Design review of an antibody Fv against a C2 domain-containing protein from Salmoninae

Target sequence: MGEIKVALKKEVKQEGDQLILEVLQCRNITYKFKSPDHLPDLYVKLYVVNVATQKRIIKKKTRVCRHDREPSFNETFRFSLNPTGHSLQLFLVSNGGKFMKKTLIGEAYIWLDKVDMRKRVVSWHKLLVSSTHNQS

Starting Fv: VH: EVQLQESGPGLAKPSQTLSLTCSVTGSSITIGSWNWIRKFPGNKLEYMGYINYSGVTAYNPSLKSQISITRDTSKNHYYLQLNSVTTEDTATYYCARSVSTYSGMDVWGTGTTVTVSS VL: DIVLTQSPASLPVSLGQRATISCRASKSVLDDDFDFLHWYQQKPGQPPKPLIYLASQLESGVPARFSGSGSGTDFTLNIHPVEEEDAATYYCQHDRTPPMTFGGGTKLEIK

Predicted starting complex, target first:
């Protein structure tokens, strides 16, 4: 099963709390590509979600990591918000190119209330695939 | 393999509280989101609400004063409670799993029919 | 709330022909790269079965004679060629924003 590695930290600043997210890398991507030799262009699309309302309040995306089945993004995102009551929704997306459809490879959820972010914490999260994507 | 099965009374009287159980096997209900949907006579579907992996609930605003969704993680069950039912709550009730908010509901129970009549 | 309007409500079709089912959203279900619209098939006595996710992506195990198209507010489910087992009611559903909603359904009947 595919996994995505992130780092999370909460910084307390004079102007308010910041959530620091680093989107580091993916591994073990099991999505069936057109051929076994295909090297996809991948990026992560992410949302900060308010848990009580389920509304996506912030969205961001990483750069595209080209021709790599185990991408390393190493991108940092800073958000001016209190992490309490929020989650992260991360989508791994295959960029199909200029005239090609993008494909959702997998999805990870991180409930921020369950993460102790006083110090930088690094963890792997499973990229879940619906039965519609399961090609095993 | 993930399987969901609804159970409930089949018949209810107006003004009663309707209580349904969804029994889940093959996956923990602490993963993903766990939904209730109903189908009315005339084949209209209505999304009712969910309980997610963390135990947080969200309800269709049209039902908010009547509906409660709870879970028992030790039994791997989740529940629907619908207060003060009327004949308009006659429907087939489904439980269903969502792995992702963008992939729809991928596994459904077989449904249980509830008739509300005097 | 986003309202999904399906047409037609009832669709009689001959075996081997094309069935075309429309779903129209009152507000766009597109978020950047993806249309958050899904299609289900429901046969009598059975729960809905996922067919297509994100407007056009076939569920694993669904025959290639099913296809989805459209973007934003206008979506189409196509079945070609129609087979006897395709007699069912078809629903579109969105999860672009809460609350998620379903279309009113289209009953496909074999003439």
């Amino acid at each position: 099963m595919g996994e995505i590695k992130v780092a999370l930290k909460k910084e307390v600043k004079q102007e308010g709390d910041q959530l620091i997210l680093e989107v580091l890398q993916c591994r073990n991507i099991t999505y069936k590509f057109k051929s076994p030799d295909h090297l996809p262009d991948l990026y992560v699309k992410l949302y900060v979600v308010n848990v009580a309302t389920q509304k996506r309040i912030i969205k961001k995306k990483t750069r595209v990591c080209r021709h790599d089945r185990e991408p390393s993004f190493n991108e940092t995102f800073r958000f001016s918000l209190n992490p309490t009551g929020h989650s992260l929704q991360l989508f791994l997306v295959s960029n199909g190119g200029k005239f090609m459809k993008k494909t959702l490879i997998g999805e990870a959820y991180i409930w921020l209330d369950k993460v102790d972010m006083r110090k930088r914490v690094v963890s792997w999260h499973k990229l879940l695939v619906s039965s519609t994507h399961n090609q095993s | 393999e993930v399987q969901l099965q609804e159970s409930g009374p089949g018949l209810a009287k107006p003004s009663q509280t309707l209580s349904l159980t969804c029994s889940v096997t093959g996956s923990s209900i602490t993963i993903g989101s766990w939904n209730w949907i109903r189908k009315f006579p005339g084949n209209k579907l209505e999304y009712m609400g969910y309980i997610n992996y963390s135990g947080v609930t969200a309800y269709n605003p049209s039902l908010k004063s009547q509906i409660s969704i709870t879970r028992d993680t030790s039994k791997n069950h989740y529940y629907l409670q619908l207060n003060s039912v009327t004949t308009e709550d006659t429907a087939t009730y489904y439980c269903a799993r969502s792995v992702s908010t963008y992939s729809g509901m991928d596994v459904w129970g077989t449904g249980t029919t509830v008739t509300v009549s005097s | 709330d986003i309202v999904l309007t399906q047409s037609p409500a009832s669709l009689p079709v001959s075996l081997g022909q094309r069935a075309t089912i429309s779903c129209r959203a009152s507000k766009s279900v597109l978020d950047d790269d993806f249309d958050f619209l899904h299609w289900y098939q429901q046969k009598p006595g059975q729960p809905p079965k996922p067919l297509i996710y994100l407007a056009s992506q076939l569920e694993s195990g669904v025959p290639a004679r099913f296809s989805g198209s459209g973007s934003g507010t206008d979506f189409t489910l196509n079945i070609h060629p129609v087979e006897e087992e395709d007699a069912a009611t078809y629903y579109c559903q969105h999860d672009r924003t809460p609350p998620m909603t379903f279309g009113g359904g289209t009953k496909l009947e074999i003439k």

The site is a face of strands and their adjoining loops. In the starting model, VL CDR-L1 meets a basic patch formed by the target's Lys45, Lys59 and Lys102. VH CDR-H3 reaches from Arg56 and Phe91 across Glu107 to the Leu128–Ser131 loop, while CDR-H2 covers Val51, Gln54, Tyr109 and Trp111.

Binder residues carry VH or VL, and unprefixed residues are the target's. Numbering is sequential along each chain rather than by an antibody scheme. All structures and changes in binding here come from computation, not measurement. The baseline is the best design so far, initially the starting Fv.

Design 1. The binder bearing VH isoleucine 31 to leucine and VH asparagine 52 to glycine is predicted to stick to the target far worse than the baseline. VH Ile31 in CDR-H1 only grazes Leu128, and VH Asn52 in CDR-H2 has no steady partner. The mutant has no reliable pose, and such sparse contacts do not explain why. Glycine may loosen CDR-H2.

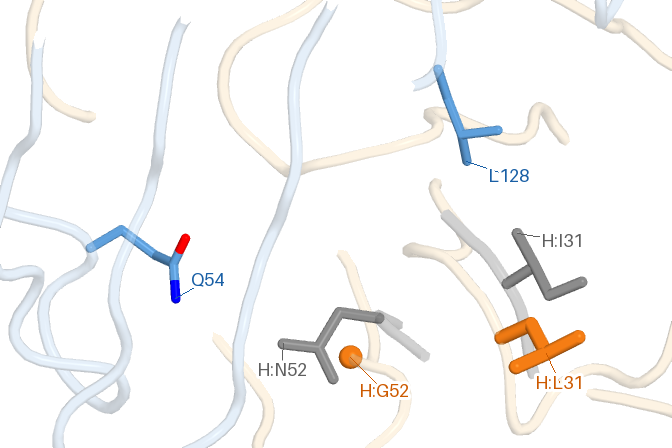
VH isoleucine 31 to leucine and asparagine 52 to glycine near Gln54 and Leu128, with old side chains gray, new ones orange and target residues blue. These views use one predicted model apiece and draw its polar contacts as dashes; a bond that most other predictions lack is treated as absent in the text.

Design 2. For VH threonine 101 to tyrosine, the computed verdict is greatly reduced binding. In the baseline, this CDR-H3 threonine hydrogen-bonds to Arg56 and Gln89. With tyrosine, the complex cannot be placed with confidence. Its hydroxyl sits much farther from the backbone and probably cannot make the same bonds.

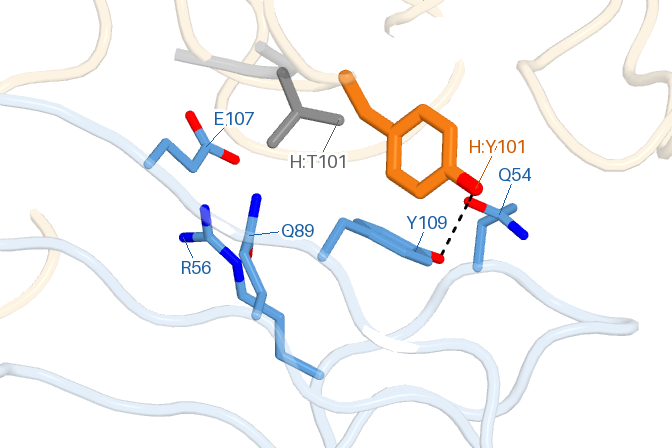
VH threonine 101 to tyrosine, with Gln54, Arg56, Gln89, Glu107 and Tyr109.

Design 3. Together, VH threonine 101 to serine, VH tyrosine 102 to phenylalanine and VL phenylalanine 36 to tyrosine leave the Fv a far weaker predicted binder. Serine removes a methyl from the partner of Arg56 and Gln89, and phenylalanine removes a hydroxyl from the ring lying against Arg56 and Phe91. VL Phe36 in CDR-L1 has no consistent contact. Though each change is conservative, no dependable pose emerges, and the cause cannot be singled out.

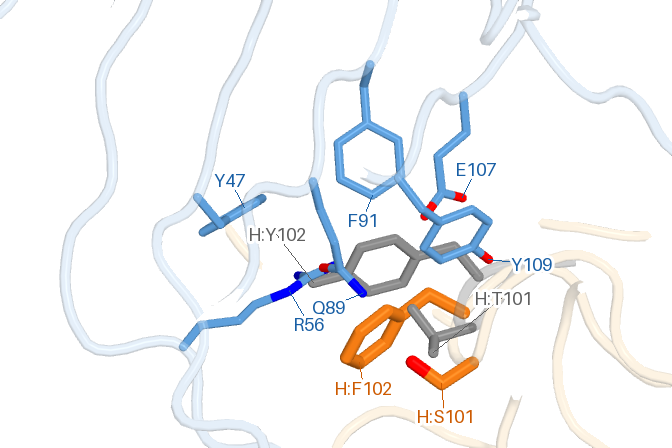
VH threonine 101 to serine and tyrosine 102 to phenylalanine, with Tyr47, Arg56, Gln89 and Phe91.

Design 4. With VH serine 54 to arginine, VH valine 99 to asparagine and VL aspartate 33 to glutamate, the binder is expected to hold the target far less well than the baseline. The original residues rest against Trp111, line the Leu128–Ser130 loop and form a salt bridge with Lys102, respectively. The new pose is uncertain. Bulk beside Trp111, polarity against the loop or a lengthened acid could each be responsible.

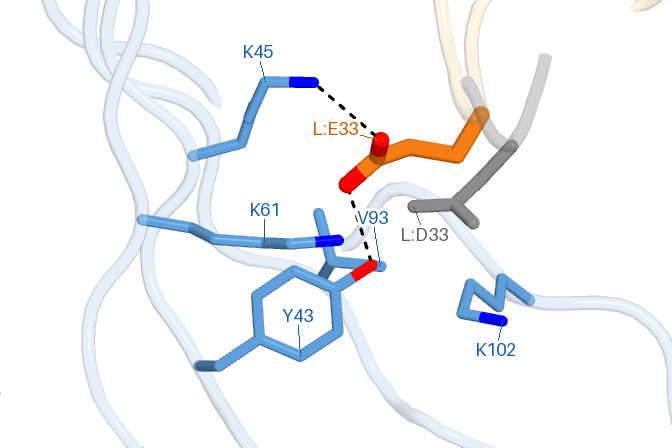
VL aspartate 33 to glutamate, with Tyr43, Lys45, Lys61 and Lys102.

Design 5. The verdict on VH alanine 58 to serine with VH tyrosine 102 to phenylalanine is improved predicted binding. VH position 58 in CDR-H2 has no steady contact in either form. VH Phe102 stays against Phe91 but leaves Arg56, and VH Asp106 loses its hydrogen bond to the Ser131 backbone. A less polar ring may suit Phe91, but the contacts show no clear source for the gain. Both mutations enter the baseline.

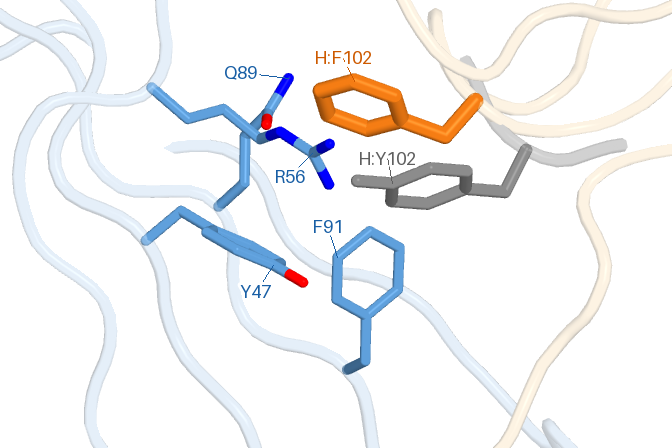
VH tyrosine 102 to phenylalanine, with Tyr47, Arg56, Gln89 and Phe91.

Design 6. VL phenylalanine 34 to valine leaves the Fv a much weaker binder in the model. The CDR-L1 ring nestles against Val93, Lys102 and Thr103, and without it no convincing pose is found. Valine is also hydrophobic, so the likely problem is that it is too short to fill this space.

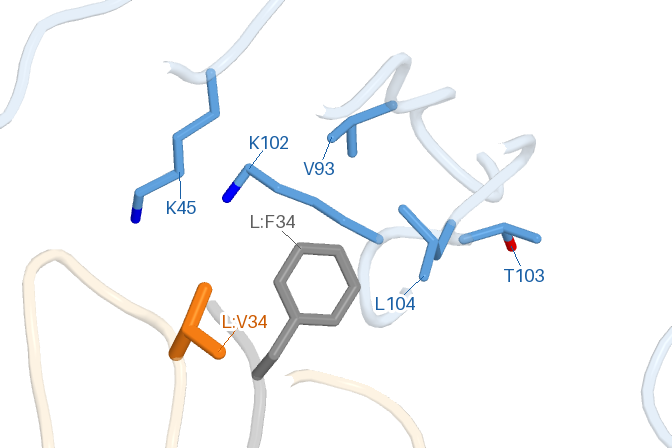
VL phenylalanine 34 to valine, with Val93, Lys102, Thr103 and Leu104.

Design 7. The binder bearing VH valine 99 to phenylalanine, VL phenylalanine 36 to tyrosine and VL methionine 100 to glutamine is predicted to stick far worse than the baseline. Of the original residues, only VH Val99 steadily touches the target, along Leu128–Ser130. VL Met100 lies in CDR-L3, where glutamine might disturb the Fv's own packing. With no trustworthy pose, the mutations cannot be judged separately.

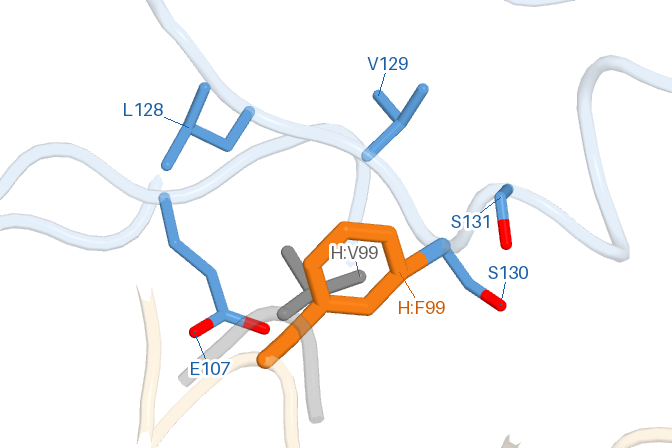
VH valine 99 to phenylalanine, with Glu107, Leu128, Val129 and Ser130.

Design 8. For VH valine 99 to phenylalanine with VL phenylalanine 36 to tyrosine, the modelled verdict is sharply reduced binding. VH Phe99 keeps the Leu128–Ser130 contacts and adds Glu107, while VL Tyr36 just brushes Arg56. Elsewhere, VL Asp33 pairs with Lys45, VL Gln57 engages Thr103 and Leu104, and VH Ile31 leaves Leu128. These mostly added contacts do not account for the drop.

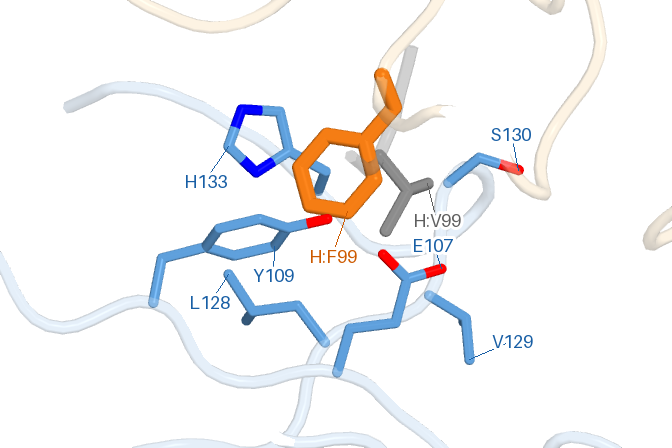
VH valine 99 to phenylalanine, with Glu107, Tyr109, Leu128, Val129 and Ser130.

Design 9. Combining VH valine 99 to phenylalanine, VH threonine 101 to serine and VL phenylalanine 36 to tyrosine leaves a far weaker predicted binder. In this baseline VH Thr101 hydrogen-bonds to Gln89. Serine could in principle do the same, but the pose that design 8 retains is now unresolved. This hints that threonine's branched side chain helps steady CDR-H3.

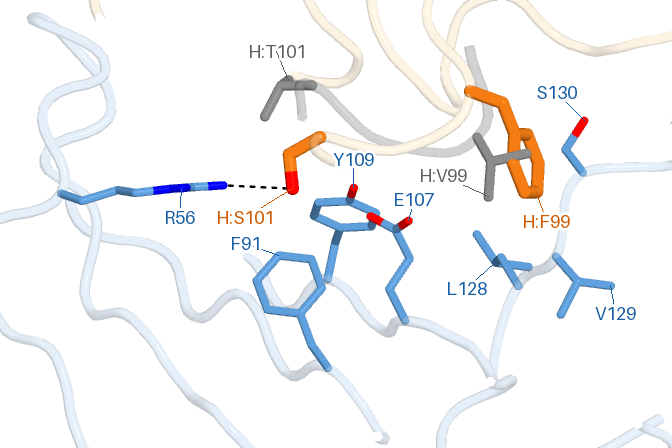
VH valine 99 to phenylalanine and threonine 101 to serine, with Arg56, Glu107, Tyr109 and Leu128 to Ser130.

Design 10. The binder bearing VH threonine 101 to phenylalanine, VH phenylalanine 102 to serine and VL valine 29 to leucine is expected to stick about as well as the baseline. VH Phe101 trades the Gln89 hydrogen bond for packing against Tyr109, and VH Ser102 still touches Phe91. VL position 29 has no stable contact either way. VL Asp31 and VL Asp33 gain salt bridges to Lys45, and VH Arg97 bonds to Ser131. A ring can therefore fit at VH position 101, perhaps because its neighbor shrinks. The baseline stands.

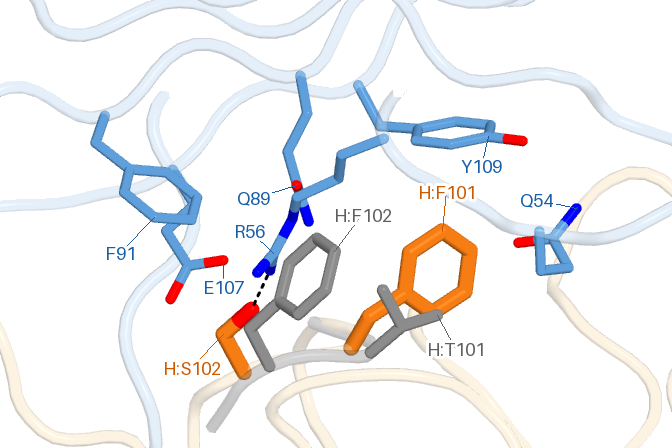
VH threonine 101 to phenylalanine and phenylalanine 102 to serine, with Arg56, Gln89, Phe91 and Tyr109.

Design 11. The verdict on VH tyrosine 50 to glutamine, VL phenylalanine 34 to tyrosine and VL serine 60 to threonine is much poorer predicted binding. In the baseline, VH Tyr50 touches and hydrogen-bonds to Gln54, VL Phe34 sits against Val93, Lys102 and Thr103, and VL Ser60 bonds to Gln135 and the Thr132 backbone. No firm pose results. A hydroxyl pressed toward Val93 could be costly, but either other mutation could be too.

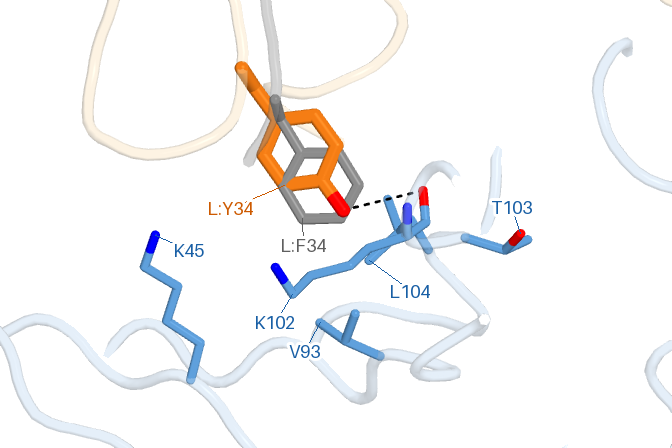
VL phenylalanine 34 to tyrosine, with Val93, Lys102, Thr103 and Leu104.

Design 12. On its own, VL phenylalanine 36 to tyrosine leaves the Fv a far weaker binder by prediction. Where phenylalanine has no steady partner, tyrosine only skims Lys45, Tyr47 and Arg56. New salt bridges from VL Asp33 to Lys45 and Lys61 do not compensate. The hydroxyl may be shedding water without gaining a hydrogen bond. This mutation could account for much of the loss in designs 3, 7, 8 and 9.

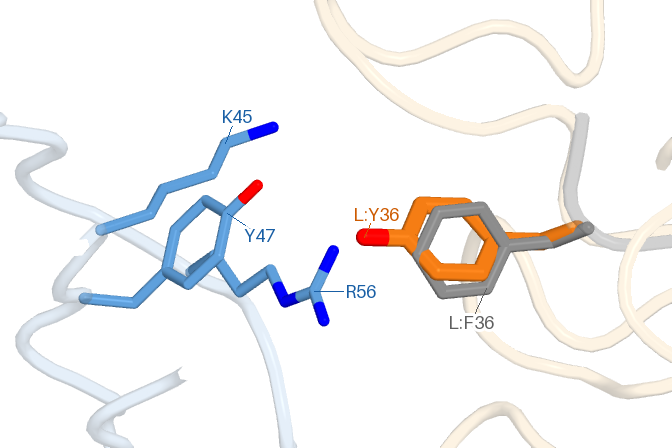
VL phenylalanine 36 to tyrosine, with Lys45, Tyr47 and Arg56.

Design 13. The binder bearing VH serine 54 to alanine, VL phenylalanine 36 to tyrosine and VL aspartate 95 to threonine is predicted to stick better than the baseline. The pose shifts, and VL Tyr36 now hydrogen-bonds to Arg56. VH Ala54 stays against Trp111, joined by VH Tyr53, while VL position 95 in CDR-L3 remains without a steady contact. VH Thr101 bonds to Gln54, and VH Val99 exchanges Ser130 for Glu107. Given design 12, one or both companion mutations probably allow a pose in which the hydroxyl finds a partner. All three enter the baseline.

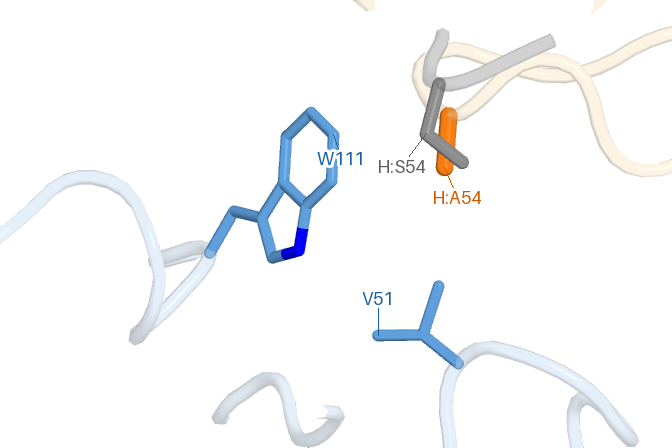
VH serine 54 to alanine, with Val51 and Trp111, and the old binder laid onto the new pose.

Design 14. For VH serine 100 to arginine, VH threonine 101 to phenylalanine and VL serine 56 to aspartate, the computed verdict is reduced binding. VH Arg100 replaces a hydrogen bond to Glu107 with a salt bridge and reaches Leu128–Ser130. VH Phe101 gives up its Gln54 hydrogen bond and packs against Gln54, Gln89 and Tyr109. VL Asp56 turns a faint contact with Lys101 into a salt bridge. However, VH Val99 and VH Ser103 lose Glu107, and VH Asp106 loses Ser130. The bulkier CDR-H3 may displace contacts worth more than the new charge pairs.

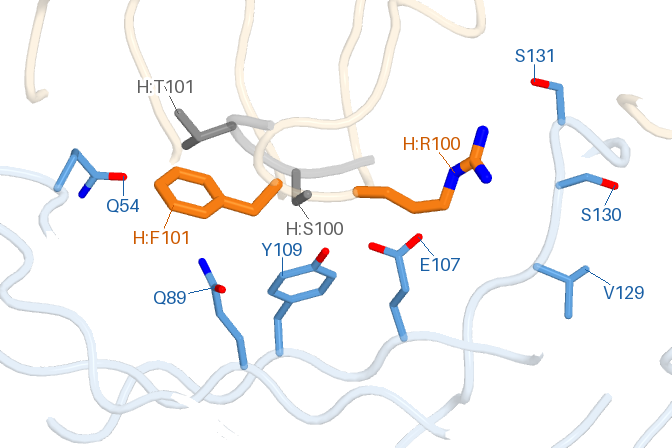
VH serine 100 to arginine and threonine 101 to phenylalanine, with Gln54, Gln89, Glu107, Tyr109 and Ser130.

Design 15. VH valine 99 to phenylalanine leaves the Fv a stronger predicted binder. Valine touches Glu107 and Leu128, whereas the ring spans Leu128, Val129 and Ser130. The broader packing apparently outweighs the loss of hydrogen bonds from VH Ser100 and VH Ser103 to Glu107. The earlier designs with this ring all carry VL Tyr36 without the other mutations of design 13, which may mask any benefit. The mutation is kept.

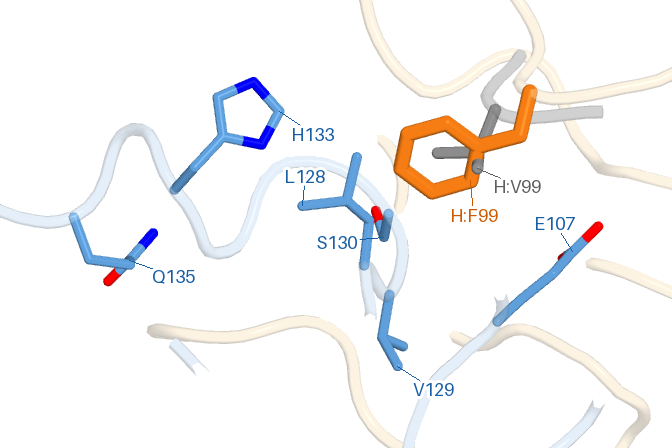
VH valine 99 to phenylalanine, with Glu107, Leu128, Val129, Ser130 and His133.

Design 15 is the best overall, with a confidently modelled interface and far better predicted binding than the start. It carries VH Ala54, Ser58, Phe99 and Phe102, and VL Tyr36 and Thr95.

Final Fv: VH: EVQLQESGPGLAKPSQTLSLTCSVTGSSITIGSWNWIRKFPGNKLEYMGYINYAGVTSYNPSLKSQISITRDTSKNHYYLQLNSVTTEDTATYYCARSFSTFSGMDVWGTGTTVTVSS VL: DIVLTQSPASLPVSLGQRATISCRASKSVLDDDFDYLHWYQQKPGQPPKPLIYLASQLESGVPARFSGSGSGTDFTLNIHPVEEEDAATYYCQHTRTPPMTFGGGTKLEIK

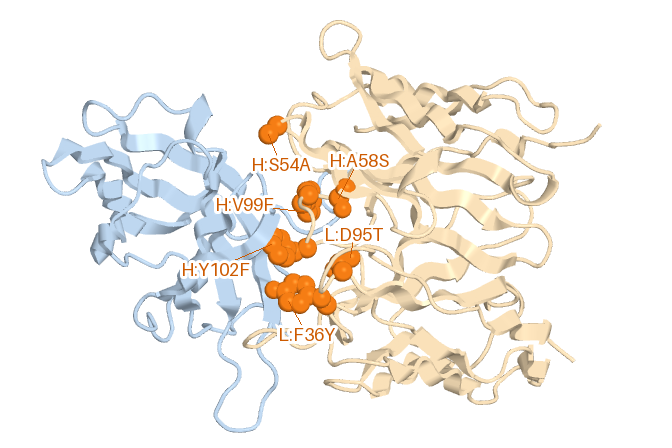
The final complex, with the target pale blue, the binder pale orange and side chains that differ from the start as orange spheres.

The predictions favor aromatic packing across this face, with acids at its basic edge. VL position 34 suits phenylalanine, lying against Phe91, Val93 and Lys102–Leu104. In the final pose, VH position 99 prefers phenylalanine along Leu128–Ser130, and VH Phe102 covers Val49 and Arg56. VH Tyr53 engages Val51, Tyr109 and Trp111 beside a small residue at VH position 54, and VH Thr101 supplies a compact hydrogen-bonding partner for Gln54. VL Asp31, Asp32 and Asp35 pair with the basic patch of Lys45, Arg56, Lys59 and Lys101, though none is tested by mutation.

The predictions argue against shrinking VL Phe34, placing tyrosine at VH position 101, or assuming that extra salt bridges improve binding. They favor VL Tyr36 only alongside VH Ala54 and VL Thr95, where its hydroxyl bonds to Arg56, so those residues are best carried together.